The target is a transglutaminase-like domain-containing protein from Agaricales.

Target sequence: MIKSTSTPPVSGRRLPPKPTRLPTPPPEPEPVYEEPEQASETSTLSCIKCYDFSSVDNHAAQFPRHTIVSLDQLSYDLTSPWETETEKFRAIFTWLHHNIAYDADAFFCGNVQASTPEATLESGLAVCDGYAGLFTSLAERSGLQAMKVTGHGKGFGYIPTEAGGLVPQYQGNHAWNCALMDGEWRLVDSCWGAGAVSSSGFSKLFKPTWFTFTNAEFGKRHYPEDPAYQLISDEDGGPVSWEDYILEPEGPLLFNDFYDHDFSPQFVQPSTKYLQSGTWVSFHLFKLCEHISTAEADNYVHVISLPDGSRTPLTLNDSGGWSATVYVPAGEGEVSLFYITKIGDKDAKGLTVRDYNASVGRKAMYFGGLCRWTVV

Starting minibinder sequence: MKIKIVIDVDSGGLNLSKAYEFTEDLTEEEIEEVIEEYKEIAEKFGNFRIILEINKDGRKVLEITQIR

Computed backbone of the complex, before any changes:
């Protein structure tokens, strides 16, 4: 009796399952000796935090939505010039910023409909789900691996839970993505990366930090319905509970110039919003990574401004950060970290603390805000 | 006399602060020019706070606008 074979099911090399069947979180890596082999060279980014995406971003800007004939062609046009998966995903992220607007009317009227990637392309409008869906569709059409993730985001209208308050029930309100970028699953929010919502509607504002954040940083503002999608490494403390996420103390208010000057939101100190009045406080400011210049010629004078208007300049220390220890007077108010943008008619980039001190009270000064604490 | 102008924008994904310190009196036109630089951004995003502080001597505090 020879024969019965059914042909095996059609198979080929498959991409990982989609989010509704989220792959089991990677097992903890098998212990390898801490002496890894010299990696063979591949086309990977040296550091996502400081990598210059300007060529990728400029390319993505060349494909206006109204010129697009198909998602397949768009995906190819966006991604084919780039060697790394990270660059390919960045092109998609940046294209969404230029070409899709948040459907604020649908959101505020409560008339949110599920949309397909094709419908989103046609309308140019989406809520978070449509951004995540189109991101996934464009990625998959280029052989990239991405999944939509649903959960909670600390976005527009979010009110932090006070310390000692009741833990609110989990409630999903947002969608984003995870994407396999050059061997690493990374969390990405192309919706928050594209702009901001206000009472006036949606306005475009490119926020590439929602592409470059580590999964731990991303997890400060996002909690996935399935905790397996937190993707936070053990080195970064591993996954957190809903309670730890929603009760985490808010950090200081970080202004856009904080990010534009390449400062680390992870390592700014104090790391919490509230300062105790009548105490000495140590302030620390660090760049995103060691590859970013801390040279005086490349930077500005940074000052702590107290509620009474007095200012203390920070100094660069041997740890590669700027710091000062300042007495915060009793009483309520705000403490701000500024940089000096201009003194008199001169751009202040590269000026020293000595130059600043010689100019106080003698010349007009122009300040940009980096971050702000509340004094209690 | 010092004139301190603080312009804060706080709107969802945009957070901006600028401050100015002058050693001499400014005209109303000069103050308006500083404010106008950022007013377009603030109106676009819907929320901002403008704080104008004028040192003593009986001068009027210029308009402080906080929009939410």

All structures and outcomes described here are computed predictions of the binding interface, not measurements.

## Candidate 1: E21V

Binder residue E21, in the second strand, forms a salt bridge with target R311 and a backbone hydrogen bond with target M365. With E21V, the binder is predicted to bind much more weakly, and the starting design remains the incumbent. No reliable placement emerges for the candidate. Valine cannot pair with arginine, so loss of the salt bridge is a plausible cause.

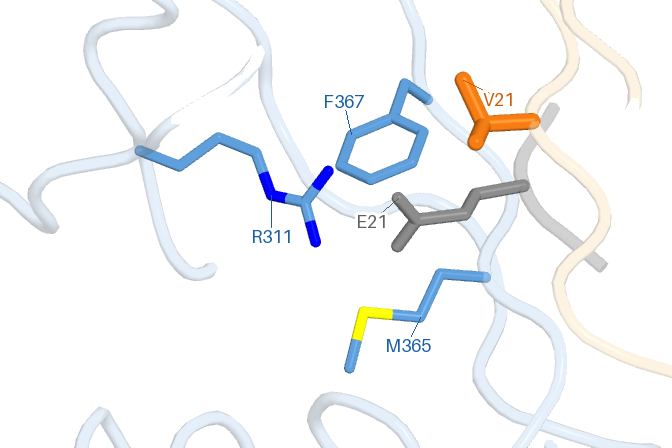
E21V overlaid on the incumbent's pose near target R311, M365 and F367, with the old side chain in gray, the new one in orange and target residues in blue. In every panel, a dashed line is a polar contact in that particular model; the text counts only contacts that most of the models share.

## Candidate 2: K18W and G46L

K18, also in the binder's second strand, forms a salt bridge with target D257, while the binder's loop residue G46 has no consistent target contact. The pair K18W and G46L is predicted to bind far worse and is dropped. Its position on the target is uncertain. Tryptophan removes the charge facing D257, and leucine may strain a loop that relies on glycine's flexibility, but these effects cannot be separated.

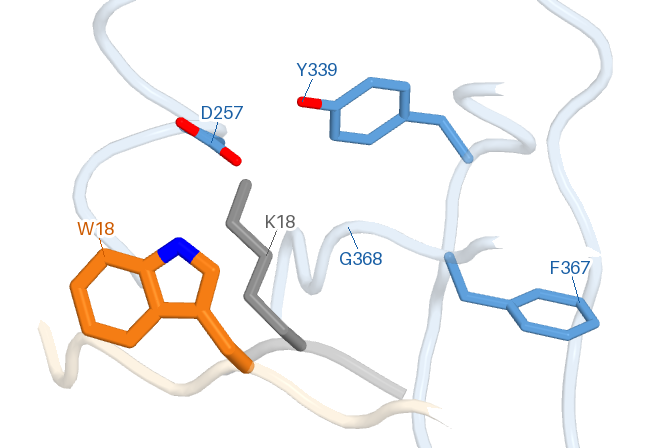
K18W superimposed on the incumbent's pose, with target D257, Y339, F367 and G368.

## Candidate 3: S17E

Binder S17 rests against target F255, hydrogen bonds to R372 and pairs its backbone with G369. S17E leaves predicted binding essentially unchanged, so the incumbent stays.

The pose does shift. E17 keeps the F255 and G369 contacts and gives up R372, instead reaching target F338 and hydrogen bonding to S336. Binder D10 and N47 gain hydrogen bonds to target S199, while binder T23 loses contact with target G361. Target R372 loses its salt bridge with binder D8 but also its unfavorable proximity to binder R49. The gains and losses appear to cancel.

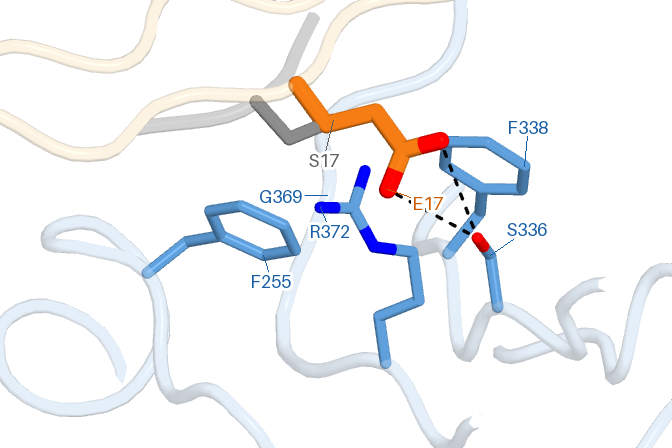
S17E with target F255, S336, F338, G369 and R372.

## Candidate 4: E21P, G46P and R49E

This candidate combines E21P, at the binder position that bonds to target R311 and M365, with G46P in the loop and R49E in the third strand. Binder R49 forms a salt bridge with target E334 but lies near the like charge of R372. The combination is predicted to bind much worse and is not kept.

The complex cannot be modelled with confidence. Proline at 21 lacks both a negative charge and a backbone NH, making it a poor fit for strand pairing. A stiffened loop or a charge reversal beside E334 could also contribute.

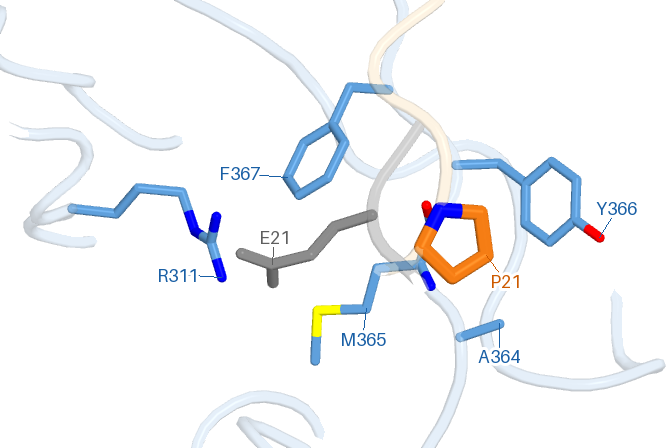
E21P placed on the incumbent's pose, with target R311 and A364 through F367.

## Candidate 5: K18Y and R49L

K18Y and R49L replace the binder residues that pair with target D257 and E334, respectively. The candidate is predicted to bind far more weakly than the incumbent, which stands. It settles into no dependable pose. Neither new side chain can form a salt bridge, and any relief of repulsion from target R372 seems insufficient to compensate.

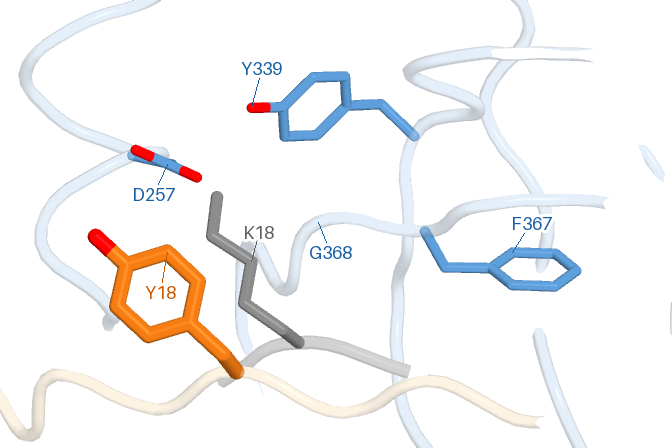
K18Y overlaid on the incumbent's pose, with target D257, Y339, F367 and G368.

## Candidate 6: G12W and K44Y

Binder G12, in a loop, only grazes target V197, and binder K44, in the helix, makes similarly faint contact with target S200. With G12W and K44Y, the design is predicted to bind worse, and neither is retained. The binding geometry is left unresolved. The aromatic rings may not fit, or the loop may need its glycine, but the original contacts are too slight to explain the result.

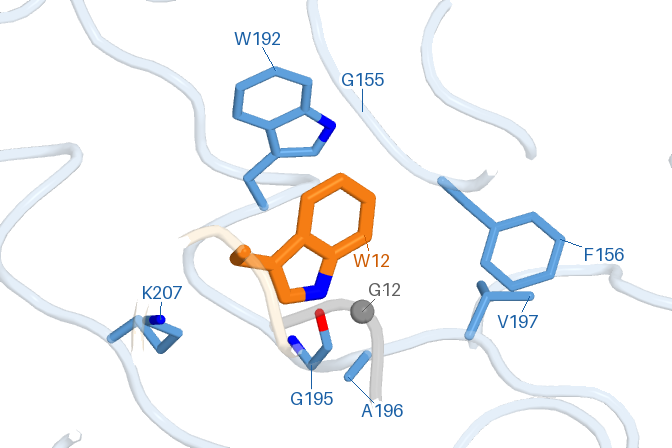
G12W superimposed on the incumbent's pose, with nearby target residues including F156, W192, A196 and V197.

## Candidate 7: Y20F

Y20F removes the hydroxyl from a ring in the binder's second strand that lies against target Y366. This candidate is predicted to bind more tightly and becomes the incumbent. F20 keeps the Y366 contact and adds no new partner, so the contacts alone do not explain the gain. One possibility is that the hydroxyl was partly shielded from water without a hydrogen bond to repay that cost.

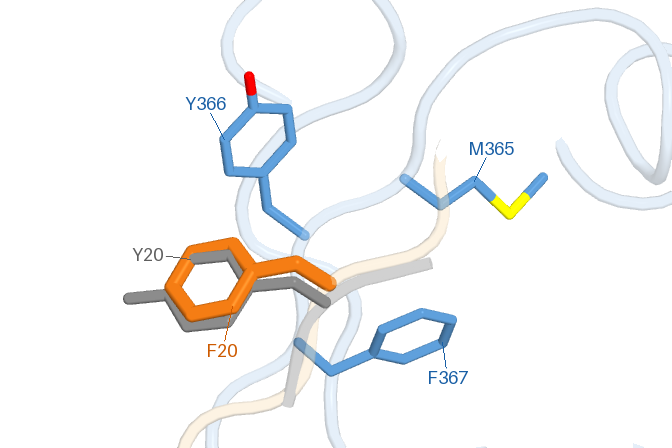
Y20F with target M365, Y366 and F367.

## Candidate 8: F22I

In the incumbent, binder F22 lies against target A364 at the end of the second strand. F22I is predicted to bind much more weakly and is discarded. The candidate has no well-supported pose. Since isoleucine is also hydrophobic, the position probably depends on the reach or flat shape of the ring.

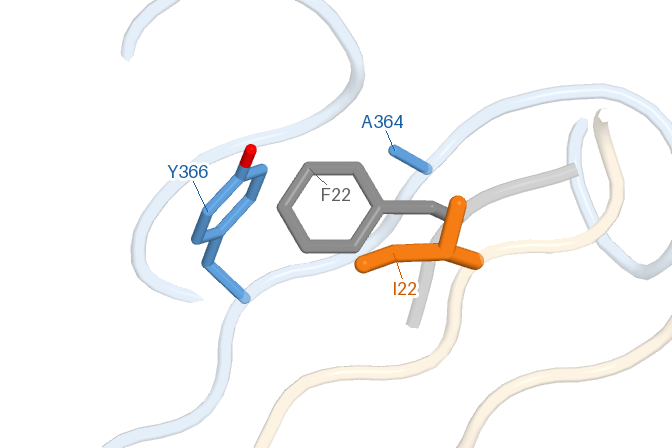
F22I with target A364 and Y366.

## Candidate 9: K18N and R49Y

K18N and R49Y alter the binder's salt-bridge partners for target D257 and E334. Here the design is predicted to bind far worse, leaving the Y20F incumbent in place. Its placement is again uncertain. Aromatic and small polar residues at 18 have now both accompanied large losses, which suggests that the missing charge matters, although each came with another substitution.

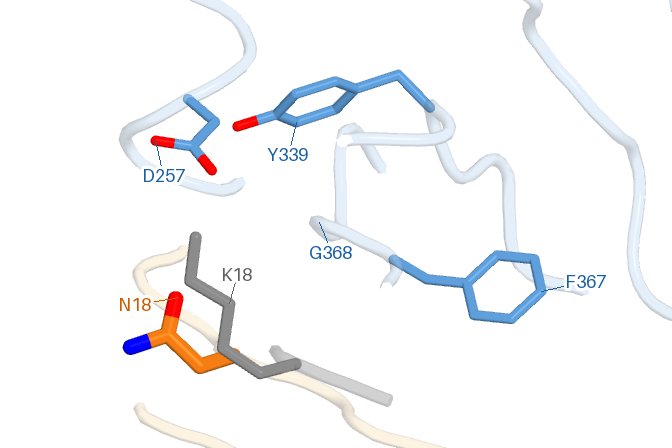
K18N placed on the incumbent's pose, with target D257, Y339, F367 and G368.

## Candidate 10: N15F, A19L and T23E

The substitutions are N15F, A19L and T23E. Binder N15 contacts target L253 and F255 and hydrogen bonds to N256 through its backbone. Binder A19 touches target F338 and F367, pairing its backbone with the latter, and binder T23 sits against the target loop from G361 to K363. Together, the substitutions are predicted to bind better, and all three pass into the new incumbent.

Each position keeps its partners and any backbone bonds. F15 and L19 probably bury more nonpolar surface against their hydrophobic neighbors. E23 may complement the positive charges of target R362 and K363, though no salt bridge appears. No single substitution can be credited.

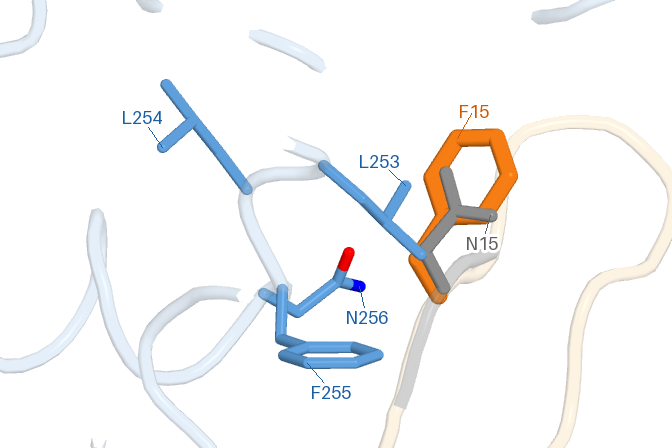
N15F with target L253, L254, F255 and N256.

## Candidate 11: L14Y and K18R

L14Y replaces a binder strand residue that only brushes target L205 and N256, and K18R changes the partner of target D257. The resulting design is predicted to bind more tightly, so both are carried forward.

Y14 now makes firm contact with L205 and N256, apparently filling a gap that leucine left. R18 preserves the salt bridge and also lies against target G368. Unlike the earlier replacements at 18, arginine retains the positive charge, consistent with a need to pair with D257. Either substitution, or both, may supply the gain.

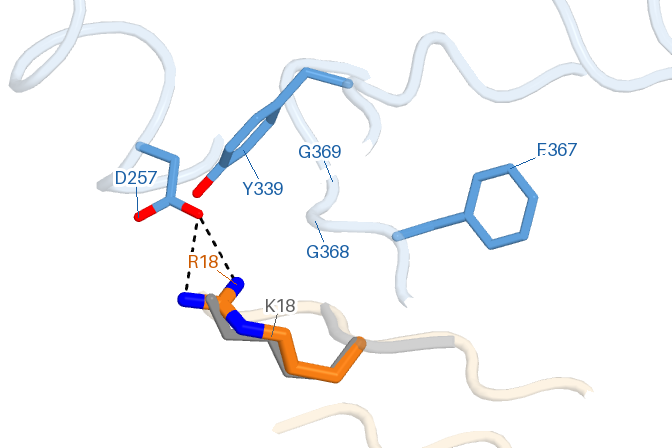
K18R with target D257, Y339, F367, G368 and G369.

## Candidate 12: Y14T, F15L and K44D

Y14T and F15L replace the binder rings that cover target L205 and N256, and L253 and F255, respectively. K44D changes a helix residue now in marginal contact with target S203. This set is predicted to bind much worse, and the incumbent is unchanged.

T14 scarcely reaches L205 and N256, L15 keeps the partners and backbone bonds of F15, and D44 has no lasting target contact. Reduced burial at 14 and 15 is a likely explanation, but an effect of the charge reversal at 44 cannot be excluded.

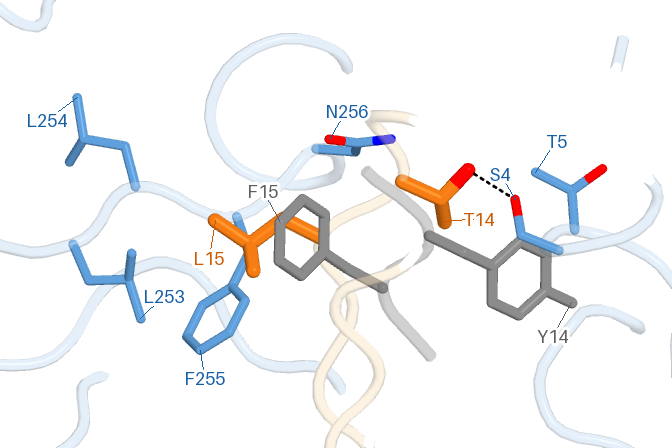
F15L and Y14T, with the incumbent overlaid on the new pose, alongside target S4, T5 and L253 through N256.

## Candidate 13: E21W

In the incumbent, binder E21 touches target F367 in addition to bonding with R311 and M365. With E21W, the binder is predicted to bind far more weakly, and the substitution is not adopted.

W21 retains only the backbone bond to M365. Binder E23 also loses contact with target R362, and binder F45 with target S203. Valine, proline and tryptophan differ widely in shape but all lack a negative charge, which points to the R311 salt bridge as the shared loss.

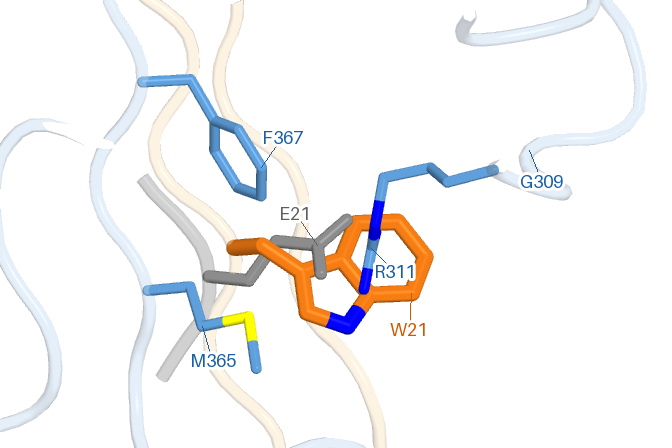
E21W with target G309, R311, M365 and F367.

## Final design and target preferences

The best design is candidate 11, which carries L14Y, N15F, K18R, A19L, Y20F and T23E. It is predicted to bind far better than the starting design, and its interface is modelled with confidence.

Final minibinder sequence: MKIKIVIDVDSGGYFLSRLFEFEEDLTEEEIEEVIEEYKEIAEKFGNFRIILEINKDGRKVLEITQIR

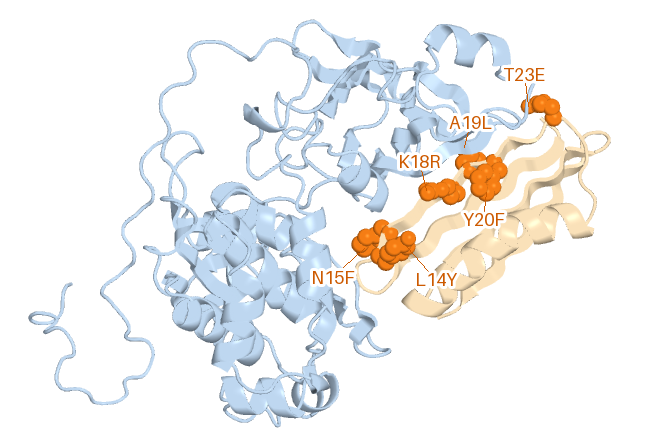
The final complex, with the target in pale blue, the binder in pale orange and side chains that differ from the start as orange spheres.

The predictions favor a binder whose second strand carries the interface, with backbone bonds from positions 15, 17, 19 and 21 to target N256, G369, F367 and M365. Along this strand, they favor large, mostly nonpolar side chains: tyrosine at 14 against target L205, phenylalanine at 15 against L253 and F255, leucine at 19 against F338 and F367, and phenylalanine at 20 and 22 against Y366 and A364. Support is most direct at 20 and 22, where substitutions were made alone.

They also favor matched charges, with glutamate at binder position 21 facing target R311 and a positive residue at 18 facing D257, arginine in the best design. Position 17 tolerates serine or glutamate, and glutamate at 23 is compatible with the target's basic loop.

The predictions argue against removing the charge at 18 or 21, replacing F22 with isoleucine, or shrinking the rings at 14 and 15 together. Changes at binder G12, K44, G46 and R49 occur only in combinations predicted to bind worse, so they warrant caution, although their individual effects are unknown.